We start with an 83-residue minibinder that lies edge to edge with a strand of its target, a Fur family transcriptional regulator from Bacillota.

Here is the target: MEKIIKVLRENGYKITPQRRAVILALLKCDKFLTVQQILDFVKQSNPDVSLDTVYRNLDIFVQLGLVHEIHTNNREGNVFELMISGHHHHLVCLKCGEMECMENCPVNDRYFEEAEKKGFAVKRHIFEVYGYCKNCKEFKE

And here is the starting design: GPRPWVDFVKVTVSGRRITARVSAEPAPNGRRRYNVTARDEDGRVLATKSEVAEANVRVYFALDGRQYLIVLNVAEVERALRQ

Predicted starting complex, target first:
């Protein structure tokens, strides 16, 4: 929370209750969130919030590199993911194609050290595990 | 009948329109290769990708100084191609 607030303040943005609630929605879930899911969460504490307010905050967060906007062909609207660590760790179902976020980074710090020795400034990595989700596991064979 | 390609149109949170055009072709062992071209509203190519995939095709592109991701579910692509 503090790091995100610091970035916003350094870029001239005020921390309103509605903006704070959008940040909280993204922090509480390591999942992809649609705009509607974010709106539903923010309305719990800010019942008068508009969809436009949520869009405006997400646009700011994307511009600042705090949030990653992901376009999918199997969901309505775009999904958004917090970029605090620059990590993308997903479980991918081979049957239905649904993606779930992993809570913990499985990549060993040694790989980042190796990249640094080669002169890389690491920005992000992707780690995907493929299998069958709980709704599809019987399809396996 | 089957289409030679399908377009998936997406709009960014900032209001920019992206069109991902996808085609598929045979690959070894009964798999499929997906060819994706992402374009902005002016037709400018933002990214291309050609990949044998079973679940998702991931296409990164840059627009207005920021990097974005398109994730195309293969099953949905195949369904759209058959329309």
């Amino acid at each position: 929370m503090e790091k995100i607030i610091k970035v916003l303040r350094e870029n001239g943005y005020k921390i309103t209750p509605q903006r704070r609630a959008v940040i909280l929605a993204l922090l509480k879930c390591d999942k992809f969130l649609t705009v509607q899911q974010i709106l539903d969460f923010v309305k719990q504490s800010n019942p008068d919030v508009s969809l436009d307010t949520v869009y405006r905050n997400l646009d700011i967060f994307v511009q600042l590199g705090l949030v990653h906007e992901i376009h999918t062909n199997n969901r309505e609207g775009n999904v958004f993911e917090l970029m605090i660590s620059g990590h993308h760790h997903h479980l991918v179902c081979l049957k239905c194609g649904e993606m779930e976020c992993m809570e913990n980074c499985p990549v060993n710090d040694r790989y980042f050290e190796e990249a640094e020795k080669k002169g890389f400034a690491v920005k992000r990595h992707i780690f995907e595990v493929y299998g069958y989700c709980k709704n599809c596991k019987e399809f396996k064979e | 009948g089957p289409r030679p390609w399908v377009d998936f149109v997406k709009v960014t949170v900032s209001g920019r329109r992206i069109t991902a055009r996808v085609s598929a072709e045979p690959a070894p062992n009964g798999r499929r290769r997906y060819n994706v071209t992402a374009r902005d509203e002016d037709g400018r190519v933002l990214a291309t990708k050609s990949e044998v995939a079973e679940a998702n095709v991931r296409v990164y592109f840059a627009l207005d100084g920021r990097q974005y991701l398109i994730v195309l579910n293969v099953a949905e692509v195949e369904r759209a191609l058959r329309q």

The structures and outcomes I describe are all model predictions, so experiments might tell a different story.

On the binder's sixth strand, L69 and V71 pair their backbones with target E69, H71 and N73. Binder strand 1 brings F8, K10 and T12 against the same stretch, while V13, in the following loop, nestles among target Y55, D59, E69 and F80. From binder strand 5, R58 forms a salt bridge with target E128, and Y60 rests on target H68, R124 and I126.

The first design carries G15R and E76I, and in comparison to the start it shows a predicted gain in affinity. The new arginine on strand 2 only grazes target Y55. In helix 1, the glutamate touches target N74, whereas isoleucine reaches N73 too, and binder R58 picks up target I126. The added packing may help, though I can't divide the credit. Both mutations go into the working design.

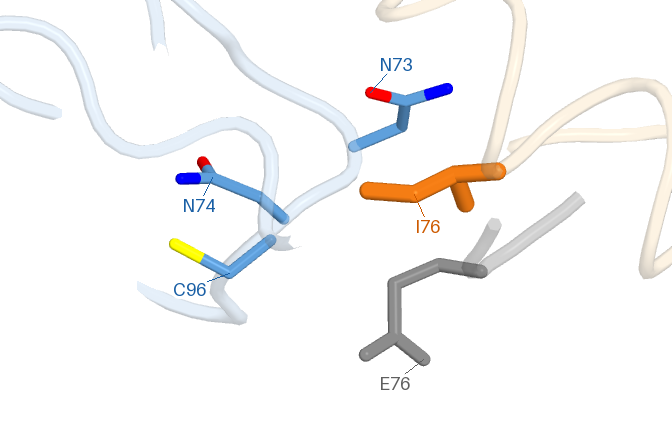
E76I near target N73, N74 and C96, with the old side chain gray, the new one orange and target residues blue. Throughout, dashed lines are the polar contacts of just the one model drawn; the text goes by what most predictions agree on, which may be fewer bonds.

The way I read the prediction, T12R with V71L is a loss for binding. Binder T12 leans on target H71, and V71 sits in the strand pairing beside target M99. The mutant has no reliable pose, so crowding by the larger side chains is only my guess.

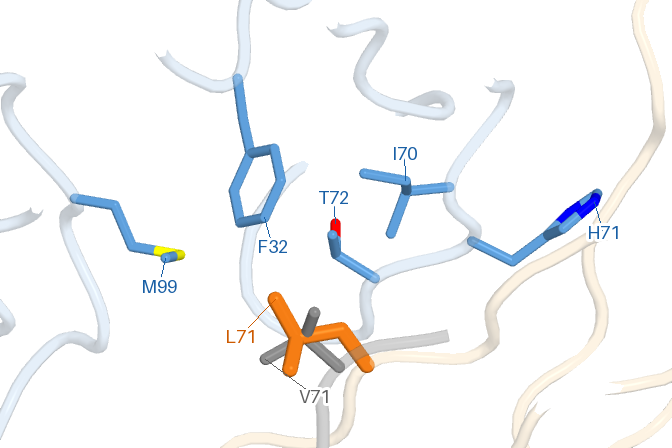
V71L among target F32, I70, H71, T72 and M99.

Relative to the working design, Y60F makes the modelled interaction weaker. The tyrosine lies against target H68 and R124, and where the phenylalanine sits is uncertain. Since only a hydroxyl is removed, I infer that a polar group is useful here.

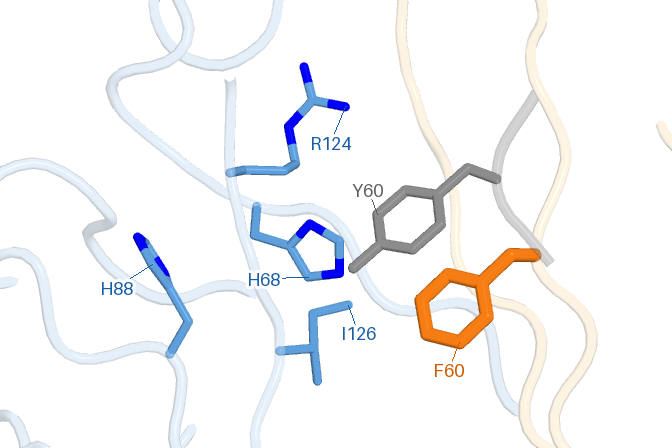
Y60F with target H68, H88, R124 and I126.

Put in K10R and Y60A, and the binder is expected to bind far less readily. Binder K10 touches target H71 and hydrogen-bonds to the backbone of target T72 and R75, while alanine strips away the ring facing target H68 and R124. Without a trustworthy complex, this design alone can't separate the two effects.

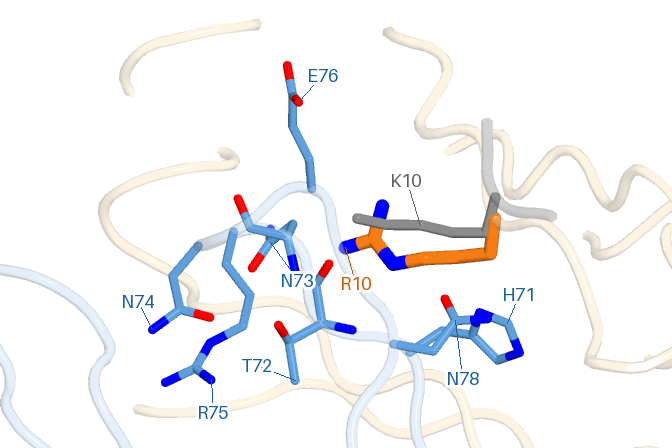
K10R laid onto the earlier pose, near target H71, T72 and R75.

With V11N, the binder shows essentially no change in predicted affinity. This strand 1 position hydrogen-bonds to target N78 through its backbone both before and after, which probably explains why the side chain matters little. The working design keeps valine.

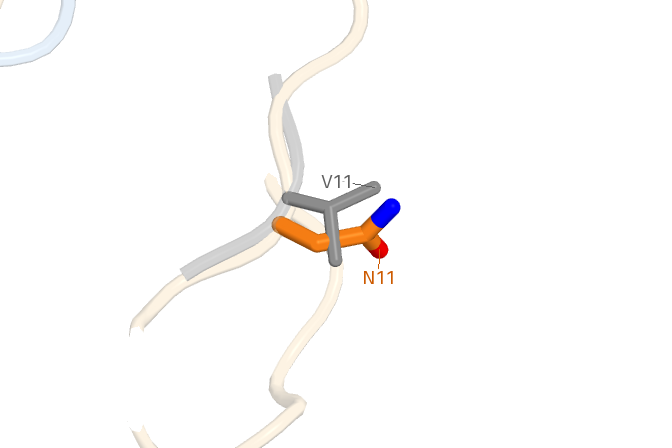
V11N, with no target residue close enough to be drawn.

As I see it, R58V is a large loss for predicted binding. Arginine lies along target I126 and pairs its charge with target E128. The mutant can't be placed with confidence, but a short, neutral valine presumably lacks both the reach and the charge this spot calls for.

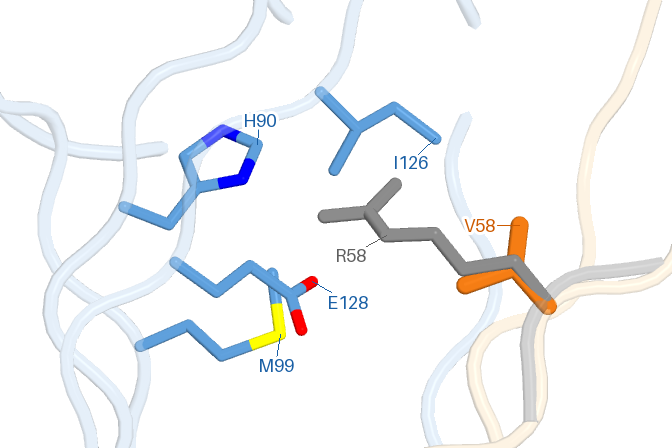
R58V on the earlier pose, with target H90, M99, I126 and E128.

Together, L72Y and A75T make the computed interaction far weaker than the working design's. Binder L72, on the pairing strand, contacts target N73, while A75 in the helix just brushes target L94. Both replacements add bulk, but I have no dependable new contacts to show whether that is the trouble.

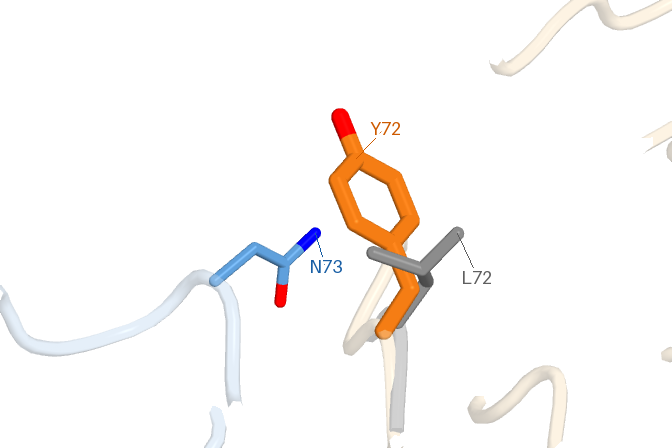
L72Y overlaid on the earlier pose beside target N73.

Make V13I, and the binder is predicted to bind about as before. Isoleucine keeps valine's contacts with target Y55, D59, E69 and F80, including the backbone hydrogen bond to E69, and adds target L58. The pocket seems to accept an extra carbon without rewarding it, so valine stays.

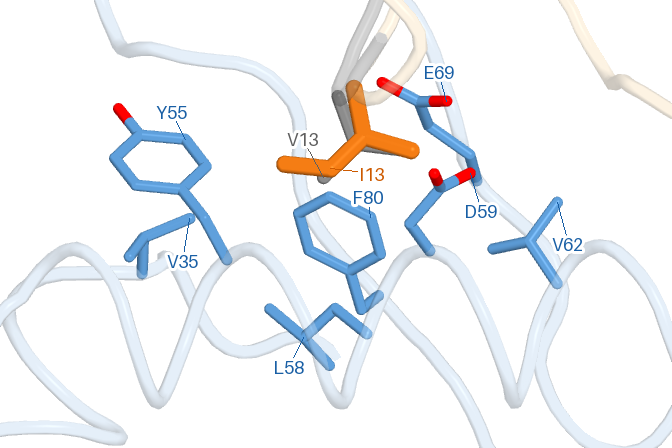
V13I among target Y55, L58, D59, E69 and F80.

Compared with the working design, the binder carrying V13N and Y68H shows a large loss of predicted affinity. V13 fills that partly aromatic pocket, and binder Y68 rests on target E69. No clear pose emerges for the mutant. Burying a polar amide could be costly, though the histidine may contribute too.

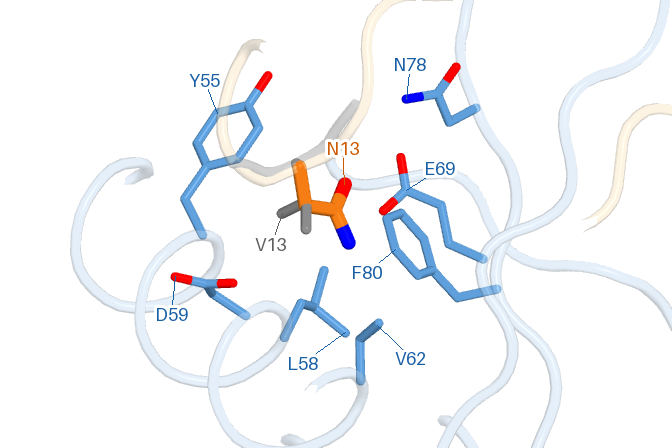
V13N on the earlier pose, near target Y55, D59, E69 and F80.

I read K10R on its own as a gain for predicted binding. Arginine keeps the contact with target H71 and the hydrogen bond to the target's T72 backbone, but drops lysine's bond to target R75. Those contacts don't explain the gain, although a flat guanidinium may suit the histidine ring. K10R joins the working design, and Y60A becomes the likely culprit in the earlier pair.

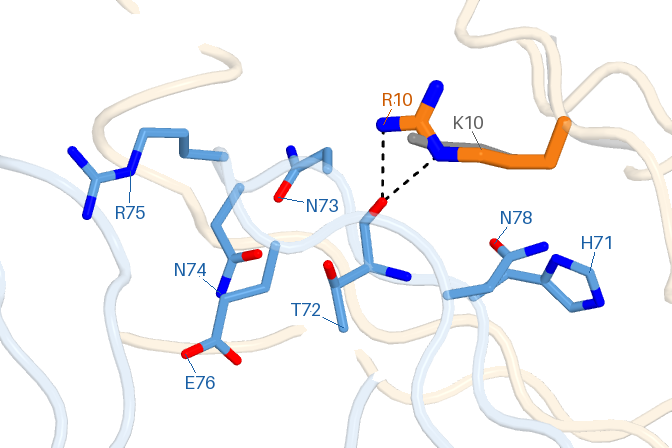
K10R beside target H71, T72, N73 and R75.

Against this new working design, F8T and L69T make the modelled interaction much weaker. Binder F8 covers target N73, and L69 lies on target H68 and I70 while pairing with the target's H71 backbone. The new arrangement is uncertain, but two small, polar threonines would plausibly leave much of that surface bare.

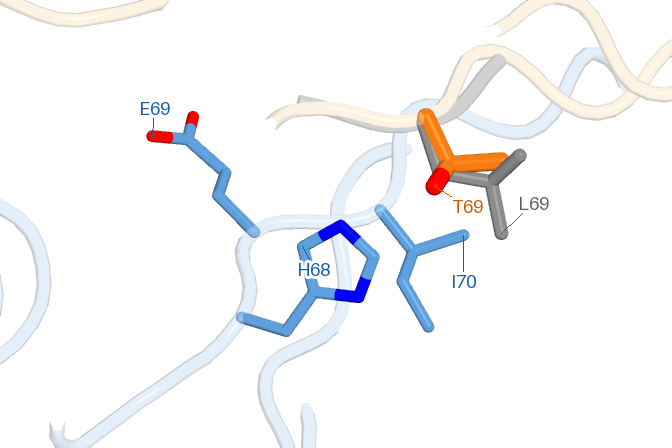
L69T superposed on the earlier pose, with target H68, E69 and I70.

Swap in L69M and L72F, and the binder is expected to bind far less readily. The first leucine meets target H68 and I70, the second target N73, and the mutant finds no convincing pose. Both replacements are hydrophobic, which suggests that shape matters at one or both positions.

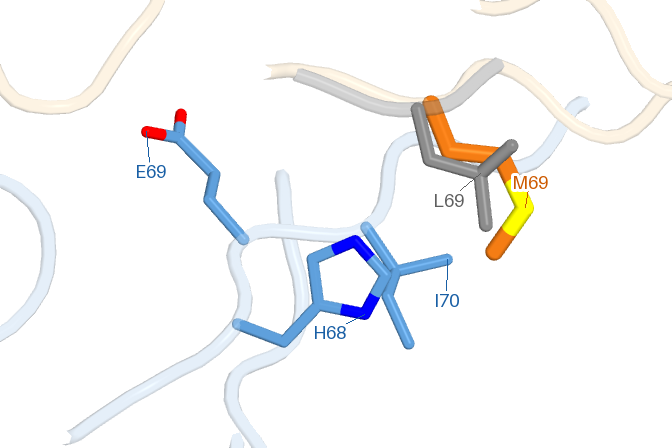
L69M next to target H68, E69 and I70.

The design carrying I70H shows a steep drop in computed affinity. Binder I70 makes only glancing contact with target H71, and the mutant's placement is unresolved, so contacts tell us little. Perhaps histidine disturbs the pairing strand between binder L69 and V71.

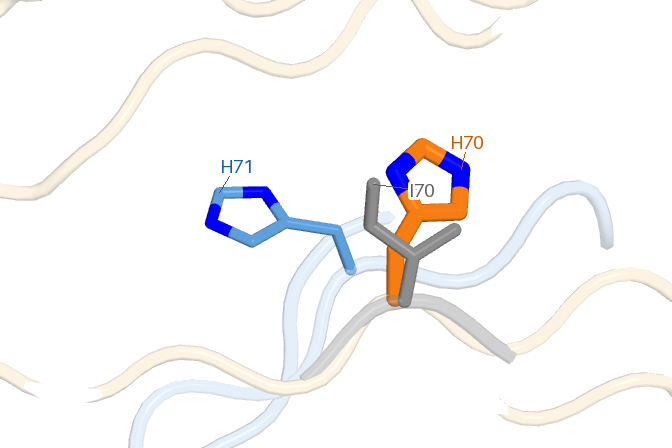
I70H on the earlier pose, beside target H71.

To my eye, T12R with A75M is a large loss for predicted binding. Binder T12 sits against target H71, and A75 skims target L94 and K95. I have no reliable structure for their replacements. T12R has now appeared in two weaker designs, which makes it suspect, but each time it has company.

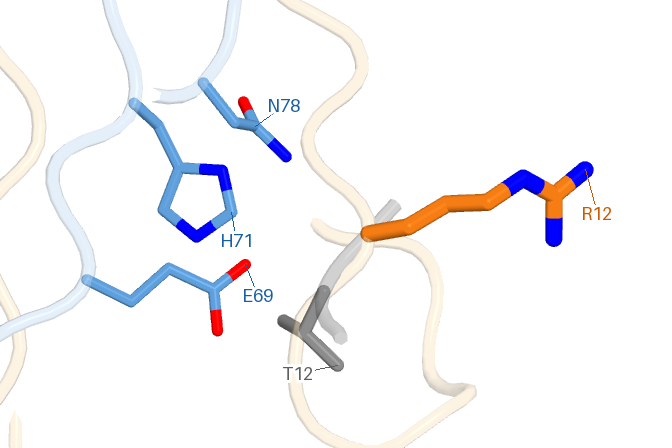
T12R laid onto the earlier pose, with target E69, H71 and N78.

Relative to the working design, R10W makes the predicted interaction stronger. Where arginine rests on target H71, tryptophan spreads across H71, T72 and N73, and the hydrogen bond to the target's T72 backbone remains. Binder F61 and I70 also close in on target H71. A broad aromatic face seems to suit this patch, and we carry R10W forward.

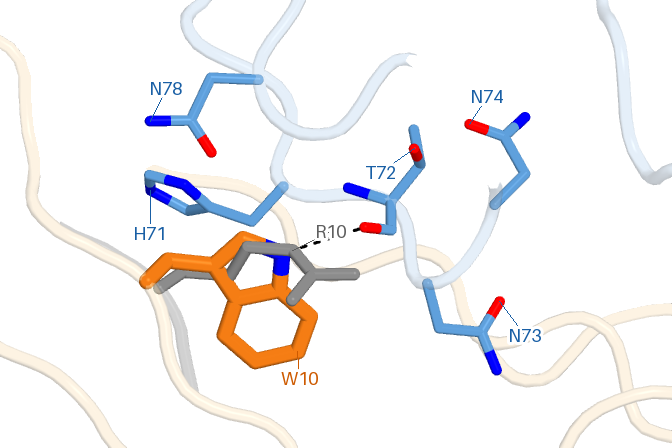
R10W with target H71, T72, N73, N74 and N78.

Add V11T and N56P, and the binder is modelled to bind much as before. Threonine preserves the backbone bond to target N78. On strand 5, asparagine lightly touches target V92, E128 and Y130, whereas proline settles against V92 and Y130. That closer fit brings no evident net benefit, and neither mutation is kept.

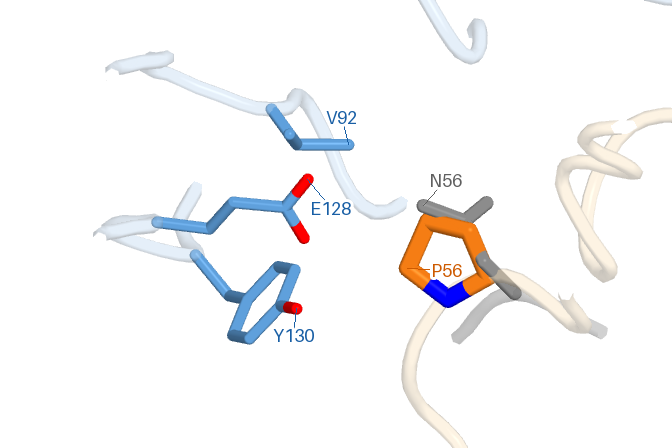
N56P near target V92, E128 and Y130.

In comparison to the working design, the binder carrying W10Q shows a large loss of predicted affinity. Glutamine still touches target H71 and bonds to the T72 backbone, but it gives up the packing against target T72 and N73, and binder F61 and I70 lose their hold on target H71. So tryptophan's advantage probably comes from its surface.

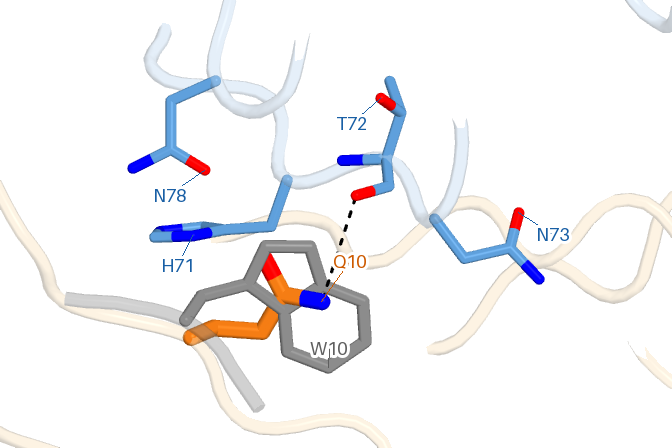
W10Q beside target H71, T72, N73 and N78.

The way I see it, Y60E with F61Y is a gain for predicted binding. At binder position 60, packing against target R124 becomes a salt bridge. At 61, the ring stays on target H71 and now hydrogen-bonds to it as well. Meanwhile, binder W10 loses target N73, and T12 loses target H71. The new polar contacts plausibly outweigh those losses, though neither mutation is tested alone. Both enter the working design.

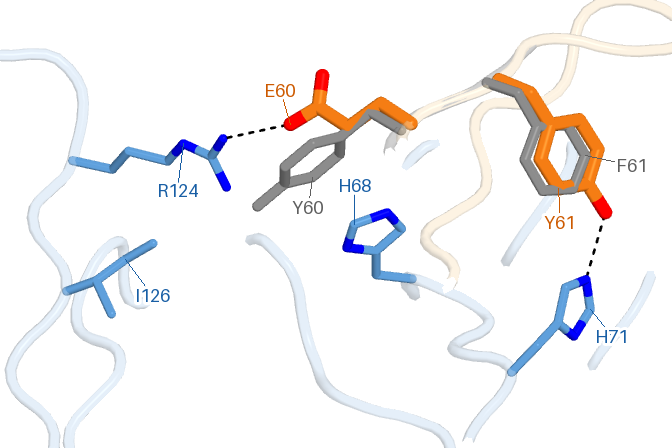
Y60E and F61Y with target H68, H71, R124 and I126.

Relative to that design, N56F and L72E make the computed interaction far weaker. Locally, things look attractive: phenylalanine turns asparagine's light touches into packing on target V92, M99 and Y130, and glutamate keeps leucine's contact with target N73 while adding hydrogen bonds to target T72 and N73. But binder V71 and binder N73 both lose their backbone hydrogen bonds to target N73. I suspect the new side-chain contacts can't make up for a frayed strand pairing.

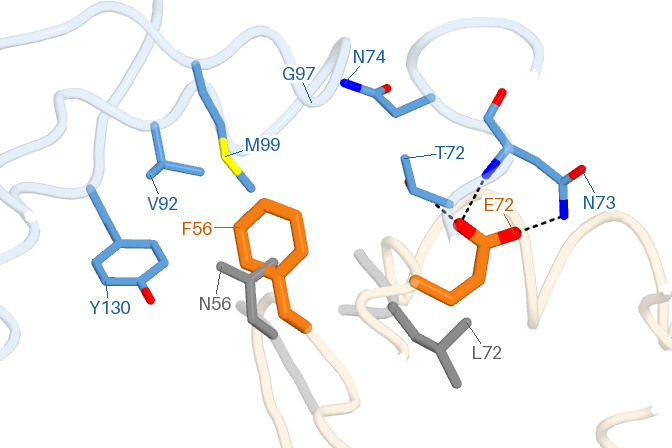
N56F and L72E among target T72, N73, V92, M99 and Y130.

The best design overall therefore carries K10W, G15R, Y60E, F61Y and E76I. It has a confidently modelled interface and is predicted to bind far better than the start.

Its sequence is: GPRPWVDFVWVTVSRRRITARVSAEPAPNGRRRYNVTARDEDGRVLATKSEVAEANVRVEYALDGRQYLIVLNVAIVERALRQ

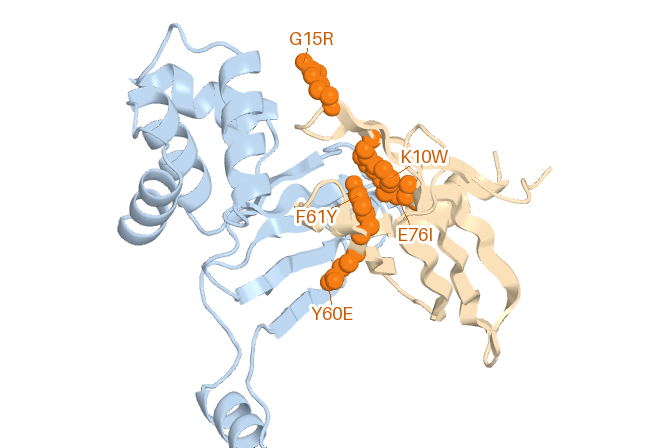
The whole final complex, with the target pale blue, the binder pale orange and side chains that differ from the start as orange spheres.

So what does this target want from a binder? The predictions favor an intact backbone pairing along target E69, H71 and N73, supplied by a binder strand that keeps its aliphatic L69, I70, V71 and L72. Around target H71, they favor aromatic surface, with tryptophan at binder position 10 and, as part of a pair with E60, tyrosine at 61. They also favor complementary charges: binder R58 against target E128, and E60 against target R124. In the final model, binder R66 pairs with target D59 as well. Binder position 13 suits valine or isoleucine in the pocket by target Y55 and F80, while position 11 works through its backbone and appears tolerant.

The predictions argue against a short, neutral residue at binder position 58, glutamine at 10, or a side chain with no polar end at 60. Above all, be wary of changing the pairing strand: every design with a mutation from binder position 68 to 72 is predicted to bind worse, although most carry another mutation too. On this target, extra side-chain contacts look like a poor trade for backbone hydrogen bonds.